# Substitutions in a nanobody against CutA

The target was the cation tolerance protein CutA from unclassified Deltaproteobacteria.

Target sequence: MDGHIVVFTTVTDIDAAVELADAVVNEGLAACCNIVPGLRSIYIWKGERYDEDEVLCIMKTRAGLFEELKARILQLHSYEVPEVIAVDIKAGHVDYLNWVDSATGLKKS

Starting nanobody (VHH), numbered sequentially along the chain like the target: DVQLVESGGGSVQAGGSLRLSCAASGRTSGIIRMAWFRQAPGKEREFVVAIVREDGAASYADSVKGRFTISVDNAKDTVYLQMNSLKPEDTAVYYCAAMVYDEEEGVIKEYWGLGTQVTVSS

Predicted complex (target, then binder):
């Protein structure tokens, strides 16, 4: 049994976030995608400082789907190095985690 | 149910090419996406490439970008994987998978083929 993960990605605006969330949820790659507006991103990229408004997407899925989910997110993102990172879910409500499994196509015995 | 049959596996020298096929049959109208995975001896199964049925968008694992190309037959019930510039690291059993929406149960189901062996020698 693979574990469960939370996956984070950032997009430019709400419309991009909805498009991404619709794709990954409808395709069974994530059980859900939380869209959090109001993100302010400060970073240095290729020697330049940026200070931008972005939208945070938080997805829950099975660990075994990470590479497929990442590849889909990268395909929907046209940026050179989009943020796609994951953390393990150490513990969760069992009924919720069972729902994550079923929403992403995992059959239960 | 959906059945998946892979073909096209075999042995090739490094730098060579192979083309895999995956034919889907049965209740294929619910297919959302089809994918290739691979499993090398002693390793966990890993994602290779997927294609979305609705818009034909293809997503590749980093390790195969630029070398592998997925394509779909006119009916979108058969996918092909063109594997170029093969390396010994590509040696694995390649599995076809499909994510299918089952309207009767209202859930997504994942189906797998039995796999086809690809061996790349130095």
């Amino acid at each position: 049994m693979d574990g469960h993960i939370v996956v984070f990605t950032t997009v430019t605006d709400i419309d991009a976030a909805v498009e991404l969330a619709d794709a990954v949820v409808n395709e069974g790659l994530a059980a859900c995608c939380n869209i959090v507006p109001g993100l302010r991103s400060i970073y240095i990229w290729k020697g330049e400082r940026y200070d931008e408004d972005e939208v945070l997407c938080i997805m829950k899925t099975r660990a075994g789907l990470f590479e497929e989910l990442k590849a889909r997110i990268l395909q929907l993102h046209s940026y050179e190095v989009p943020e796609v990172i994951a953390v393990d879910i150490k513990a969760g409500h069992v009924d919720y985690l069972n729902w994550v499994d079923s929403a992403t196509g995992l059959k239960k015995s | 149910d959906v059945q998946l049959v892979e073909s096209g596996g075999g042995s090739v020298q490094a730098g060579g090419s192979l083309r895999l096929s995956c034919a889907a049959s049965g209740r294929t109208s619910g297919i959302i996406r089809m994918a290739w995975f691979r499993q090398a001896p002693g390793k966990e199964r890993e994602f290779v490439v997927a294609i979305v049925r609705e818009d034909g968008a293809a997503s590749y694992a980093d390790s195969v970008k630029g070398r592998f190309t997925i394509s779909v037959d006119n009916a979108k019930d058969t996918v092909y994987l063109q594997m170029n510039s093969l390396k010994p690291e590509d040696t694995a059993v390649y599995y076809c998978a499909a994510m299918v929406y089952d309207e009767e149960e209202g859930v997504i189901k994942e189906y797998w083929g039995l796999g086809t062996q690809v061996t790349v020698s130095s």

All structures were computed models of the complex, and all binding outcomes were predictions from them rather than measurements.

Mutant 1. The substitution was E to D at position 110, in CDR3, and the predicted call was greatly reduced binding. In the starting design, binder E110 formed a salt bridge with target R62. Aspartate kept the charge on a shorter side chain, so reach may have mattered, although the mutant could not be placed reliably on the target. The starting design remained the parent sequence.

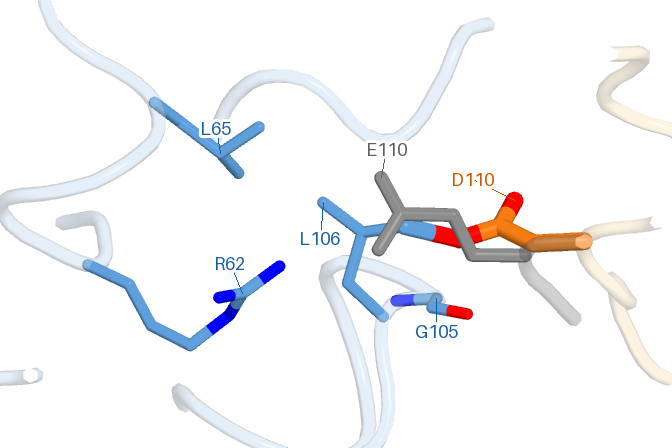
E to D at position 110 near target R62, L65 and G105, with the old side chain gray, the new one orange and target residues blue. In every panel, a dashed line is a polar contact in that particular model; a bond that most other predictions lack is treated as absent in the text.

Mutant 2. With R to K at position 33, in CDR1, the modeled grip on the target loosened sharply. Binder R33 had formed salt bridges with target E27 and E68 and rested against L29 and E68, despite the nearby positive charge of target R72. Lysine gave no dependable complex, suggesting that a positive charge alone could not replace arginine's broad guanidinium group.

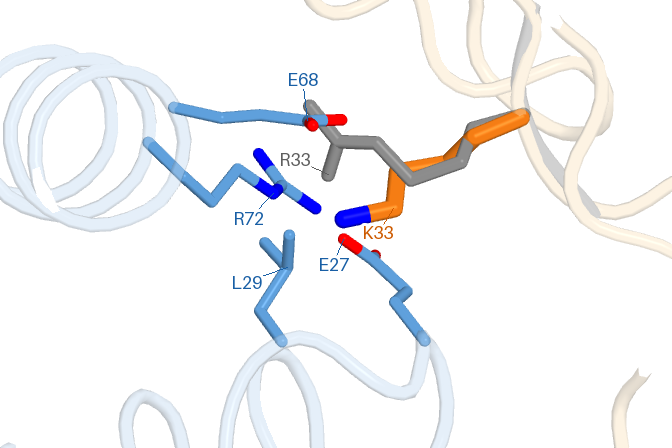
R to K at position 33, overlaid on the parent pose, with target E27, L29, E68 and R72.

Mutant 3. E to L at position 110 was predicted to strongly disfavor binding. Leucine had no charge to pair with target R62, and the binder's placement became uncertain. Loss of the salt bridge was a plausible cause.

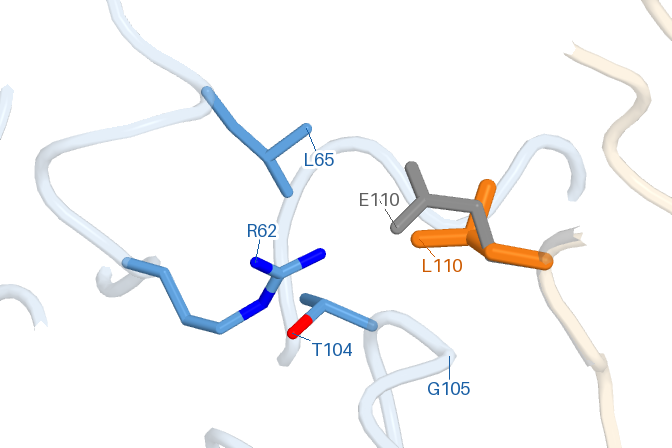
E to L at position 110, overlaid on the parent pose, with target R62, L65 and G105.

Mutant 4. With S to D at position 59, in CDR2, binding was expected to be much poorer. Binder S59 had lain against A71 on a target helix. The aspartate mutant had no well-defined binding mode, so contacts could not explain the loss.

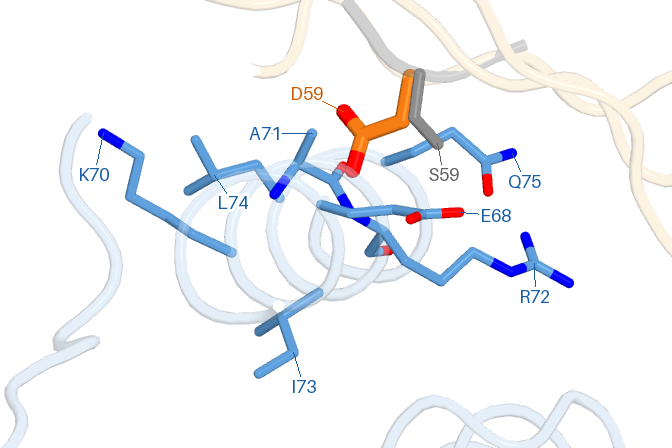
S to D at position 59, overlaid on the parent pose, with target E68, A71, R72 and Q75.

Mutant 5. Given D to W at position 55, in CDR2, the expected binding was greatly diminished. Binder D55 had only grazed target R72, yet tryptophan left no credible complex. Added bulk or the loss of a negative charge near that arginine may have contributed, but so faint a contact explained little.

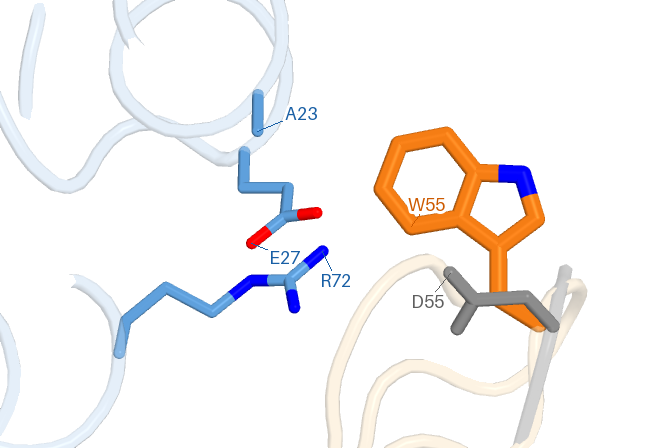
D to W at position 55, overlaid on the parent pose, with target A23, E27 and R72.

Mutant 6. R to F at position 33 greatly weakened predicted binding. An aromatic ring might in principle have suited target L29, but it could not replace the salt bridges to target E27 and E68. As with lysine, no reliable arrangement of the two proteins emerged.

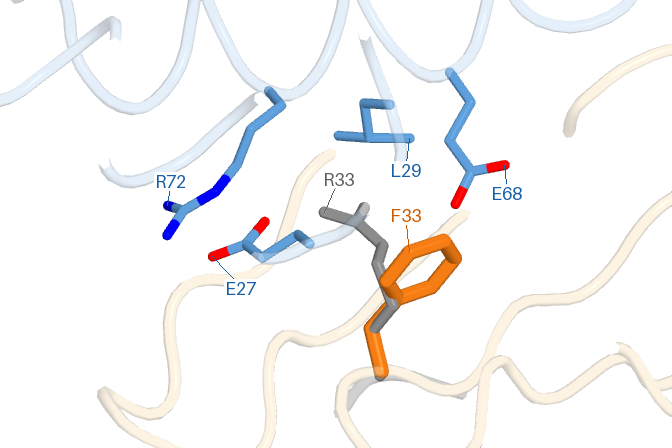
R to F at position 33, overlaid on the parent pose, with target E27, L29, E68 and R72.

Mutant 7. The substitution was S to Y at position 59, and the predicted call was greatly enhanced binding. Where serine had met only target A71, tyrosine lay across A71, R72 and Q75, and this wider coverage of the helix probably drove the gain. Binder F37 also came against target E68. Binder R33 exchanged its salt bridge with target E27 for a hydrogen bond to that residue's backbone, stopped packing against E68 and was no longer close to the like charge of R72. This mutant became the parent sequence.

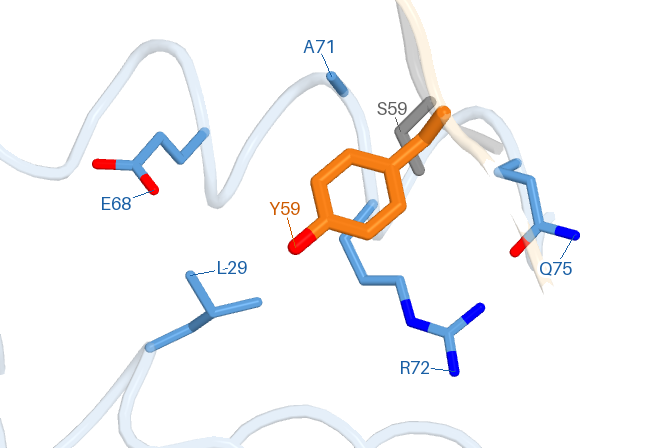
S to Y at position 59, with target E68, A71, R72 and Q75.

Mutant 8. With V to T at position 52, in CDR2, the modeled grip neither tightened nor loosened appreciably. The two side chains were similar in shape and both sat against target E27, so the added hydroxyl apparently offered little. The parent sequence kept valine.

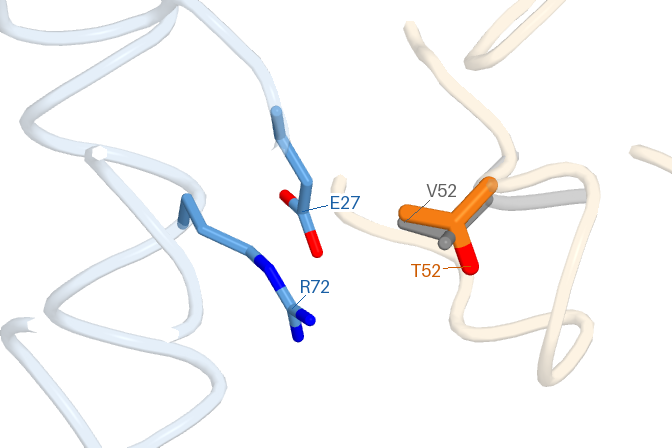
V to T at position 52, with target E27 and R72.

Mutant 9. Y to M at position 59 was predicted to strongly disfavor binding. Methionine still met target A71 and R72 but not Q75, while binder F37 and F47 lost contact with target E68 and A71, respectively. New contacts did not compensate: binder A50 against target E68, a salt bridge from binder D55 to target R72, and a hydrogen bond from the binder's A58 backbone to target Q75. A flexible chain seemed a poor replacement for the ring.

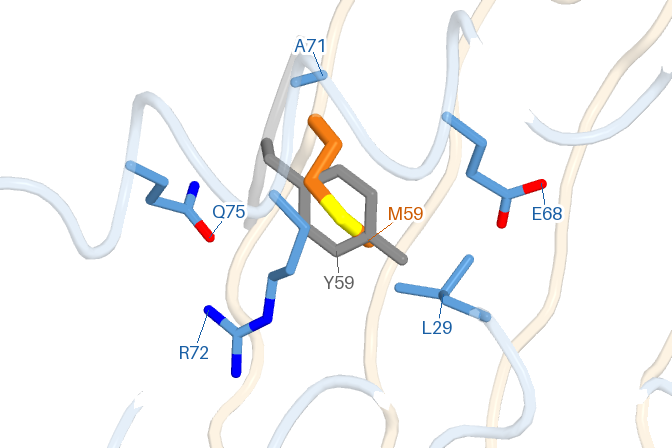
Y to M at position 59, with target E68, A71, R72 and Q75.

Mutant 10. With E to L at position 110, now alongside binder Y59, binding was expected to be much poorer. This time the complex could be modeled, and leucine merely brushed target G105, with the salt bridge to target R62 gone. This supported the inference that the charge pair mattered.

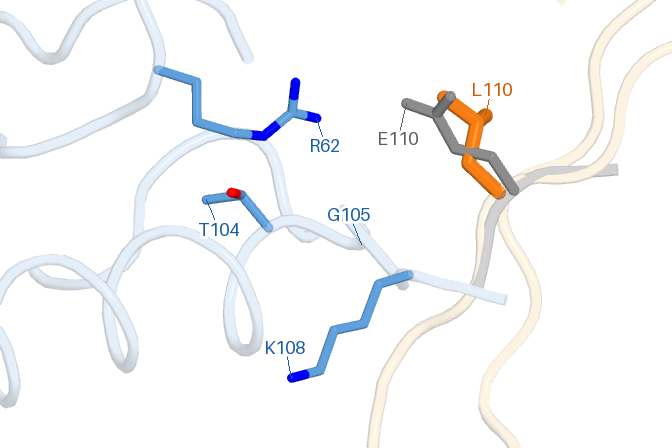
E to L at position 110, with target R62, T104, G105 and K108.

Mutant 11. Given R to K at position 33 in the Y59 parent sequence, the expected binding was greatly diminished. Arginine had combined a hydrogen bond to the target's E27 backbone with packing against L29 and a salt bridge to E68. Lysine again yielded no trustworthy placement, perhaps because its shorter chain and single amine could not span the site.

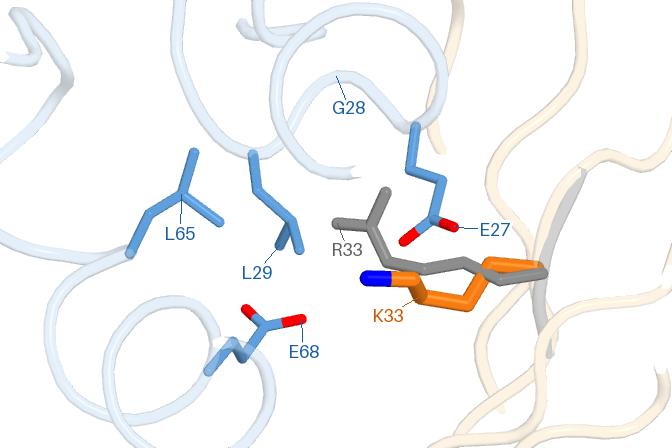
R to K at position 33, overlaid on the parent pose, with target E27, L29 and E68.

Mutant 12. A to Q at position 57, in CDR2, had essentially no effect on predicted binding. Alanine had hardly reached target R72 and Q75, whereas glutamine hydrogen-bonded to both. Those bonds may only have repaid the cost of ordering a flexible side chain and displacing water. The substitution was not carried forward.

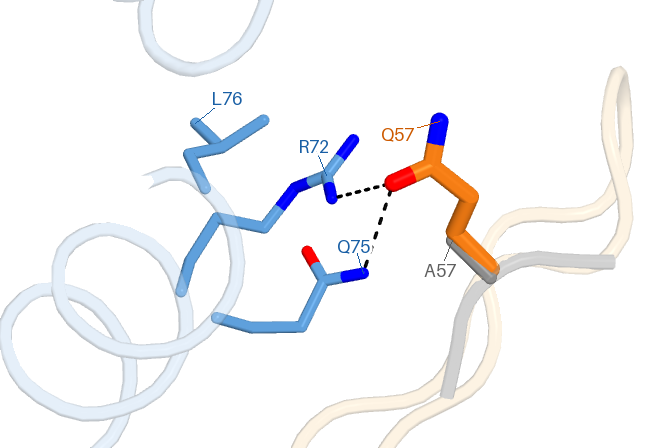
A to Q at position 57, with target R72, Q75 and L76.

Mutant 13. The substitution was I to Q at position 108, in CDR3, and the predicted call was reduced binding. Packing against target G105 gave way to a hydrogen bond with the target's N26 backbone. Binder M99 and the binder's E110 backbone picked up contacts with G105, and binder Y59 replaced F37 against target E68. The lost nonpolar packing may have outweighed these gains, and isoleucine was retained.

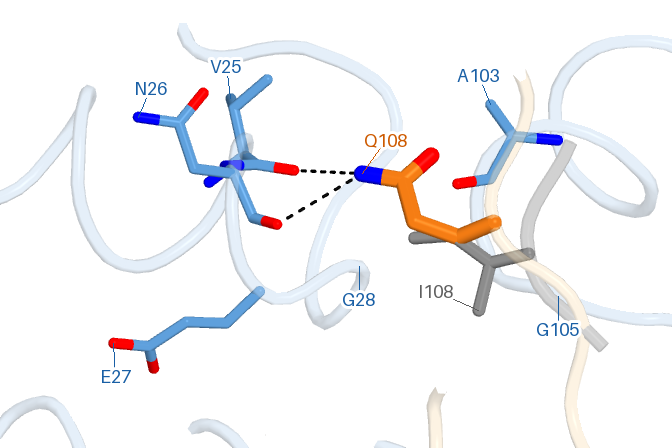
I to Q at position 108, with target N26, E27, G28 and G105.

Mutant 14. With Y to H at position 59, the modeled grip loosened. The smaller ring stayed against target A71 and R72 but lost Q75, and binder F37 left target E68. New backbone hydrogen bonds, from binder A58 to target Q75 and binder E110 to target G105, did not make up the difference. Histidine appeared to fill tyrosine's role only in part.

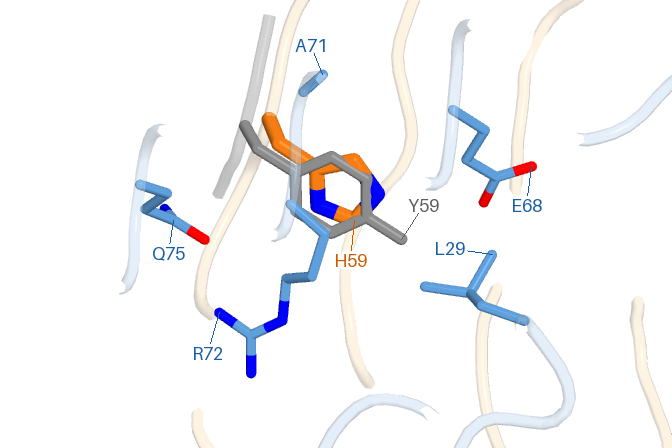
Y to H at position 59, with target E68, A71, R72 and Q75.

Mutant 15. M to R at position 99, in CDR3, was predicted to strongly favor binding. Methionine had made no consistent target contact in the parent sequence. Arginine hydrogen-bonded to the backbone of target G28 and T104, which apparently outweighed its closeness to the positive target R62. Binder Y59 also gained packing and a hydrogen bond with target E68, while binder R33 lost its contacts with target E27 and L29, and binder F37 left E68. This mutant became the parent sequence.

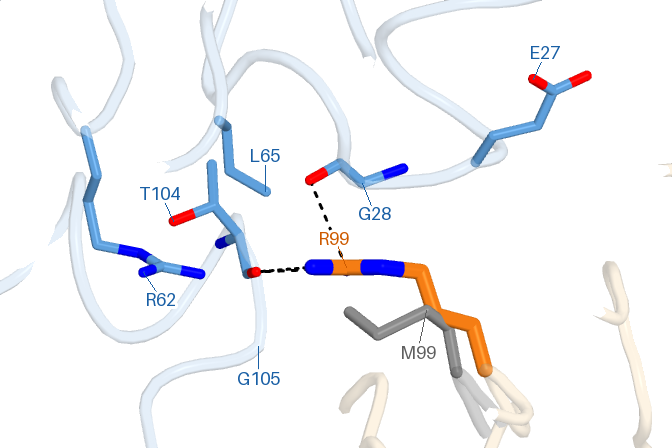
M to R at position 99, with target G28, R62 and T104.

Mutant 16. With Y to D at position 59, binding was expected to be poorer. Aspartate still touched target A71, R72 and Q75 but lost the packing and hydrogen bond with E68, probably because it lacked tyrosine's length and hydroxyl. Binder R33 regained a salt bridge to target E27 and packing against L29 and E68, without offsetting the loss.

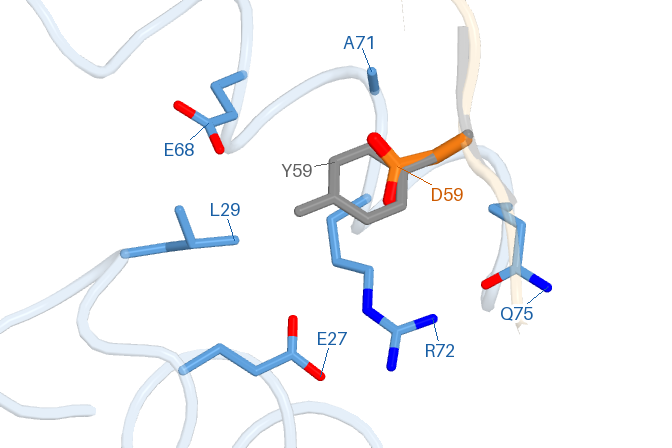
Y to D at position 59, with target E68, A71, R72 and Q75.

Mutant 17. Given R to T at position 99, the expected binding was greatly diminished. Threonine only skimmed target E27 and made neither backbone hydrogen bond, and binder Y59 lost its hydrogen bond to target E68. Binder R33 recovered contacts with target E27 and L29, as did binder I108 with target G105. Arginine's reach to the target backbone thus seemed worth more than relief from the like charge of target R62.

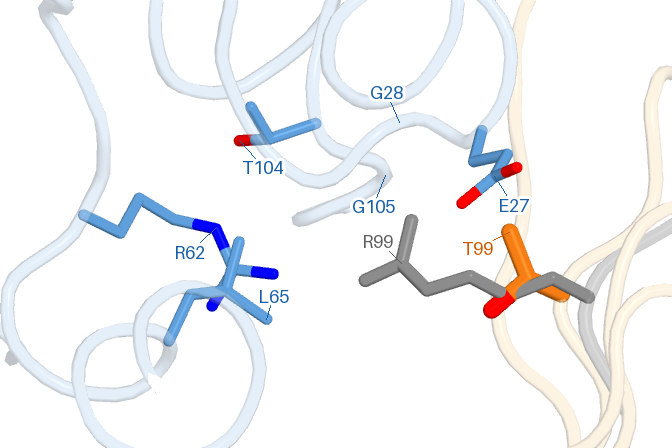
R to T at position 99, with target E27, G28, R62 and T104.

Mutant 18. Y to S at position 59 greatly weakened predicted binding. Restoring the original serine kept contact with target A71 and Q75 but gave up E68 and R72, while binder R33 regained the same contacts as in mutant 16. Tyrosine therefore appeared to remain important with binder R99 present, and it was kept.

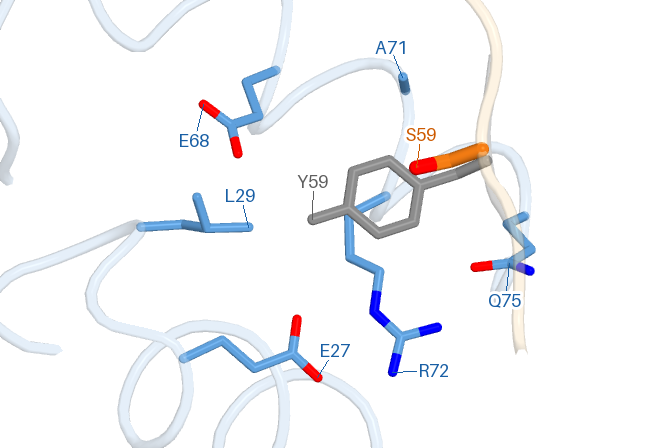
Y to S at position 59, with target E68, A71, R72 and Q75.

The best design was mutant 15, which carried S to Y at position 59 and M to R at position 99. It was predicted to bind far better than the starting design, and its interface was modeled with confidence.

Final sequence: DVQLVESGGGSVQAGGSLRLSCAASGRTSGIIRMAWFRQAPGKEREFVVAIVREDGAAYYADSVKGRFTISVDNAKDTVYLQMNSLKPEDTAVYYCAARVYDEEEGVIKEYWGLGTQVTVSS

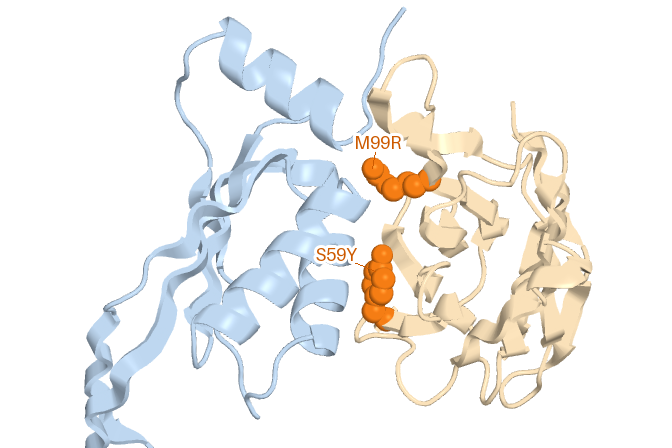
The final complex, with the target pale blue, the binder pale orange and the substituted side chains Y59 and R99 as orange spheres.

Overall, the predictions favored a binder that covered the target helix from E67 to Q75 and reached the target backbone at G28 and T104. At binder position 59 they favored tyrosine, whose ring spanned the helix and which could hydrogen-bond to target E68. At position 99 they favored arginine, a long hydrogen-bond donor. They also favored keeping binder R33 paired with target E68, and keeping glutamate at position 110, which had paired with target R62 in earlier parent sequences. In the final model, binder I32 lay against target E27, framework F47 covered target E67, E68 and A71, and framework D62 formed a salt bridge with target K70, although none of these binder positions was varied.

The predictions disfavored smaller or more flexible replacements for binder Y59, threonine at 99, glutamine in place of the nonpolar I108, and tryptophan at 55. Positions 33 and 110 tolerated neither the hydrophobic replacements tried nor shorter side chains of the same charge. Added polar groups at 52 and 57 brought no predicted benefit, even where they formed new hydrogen bonds.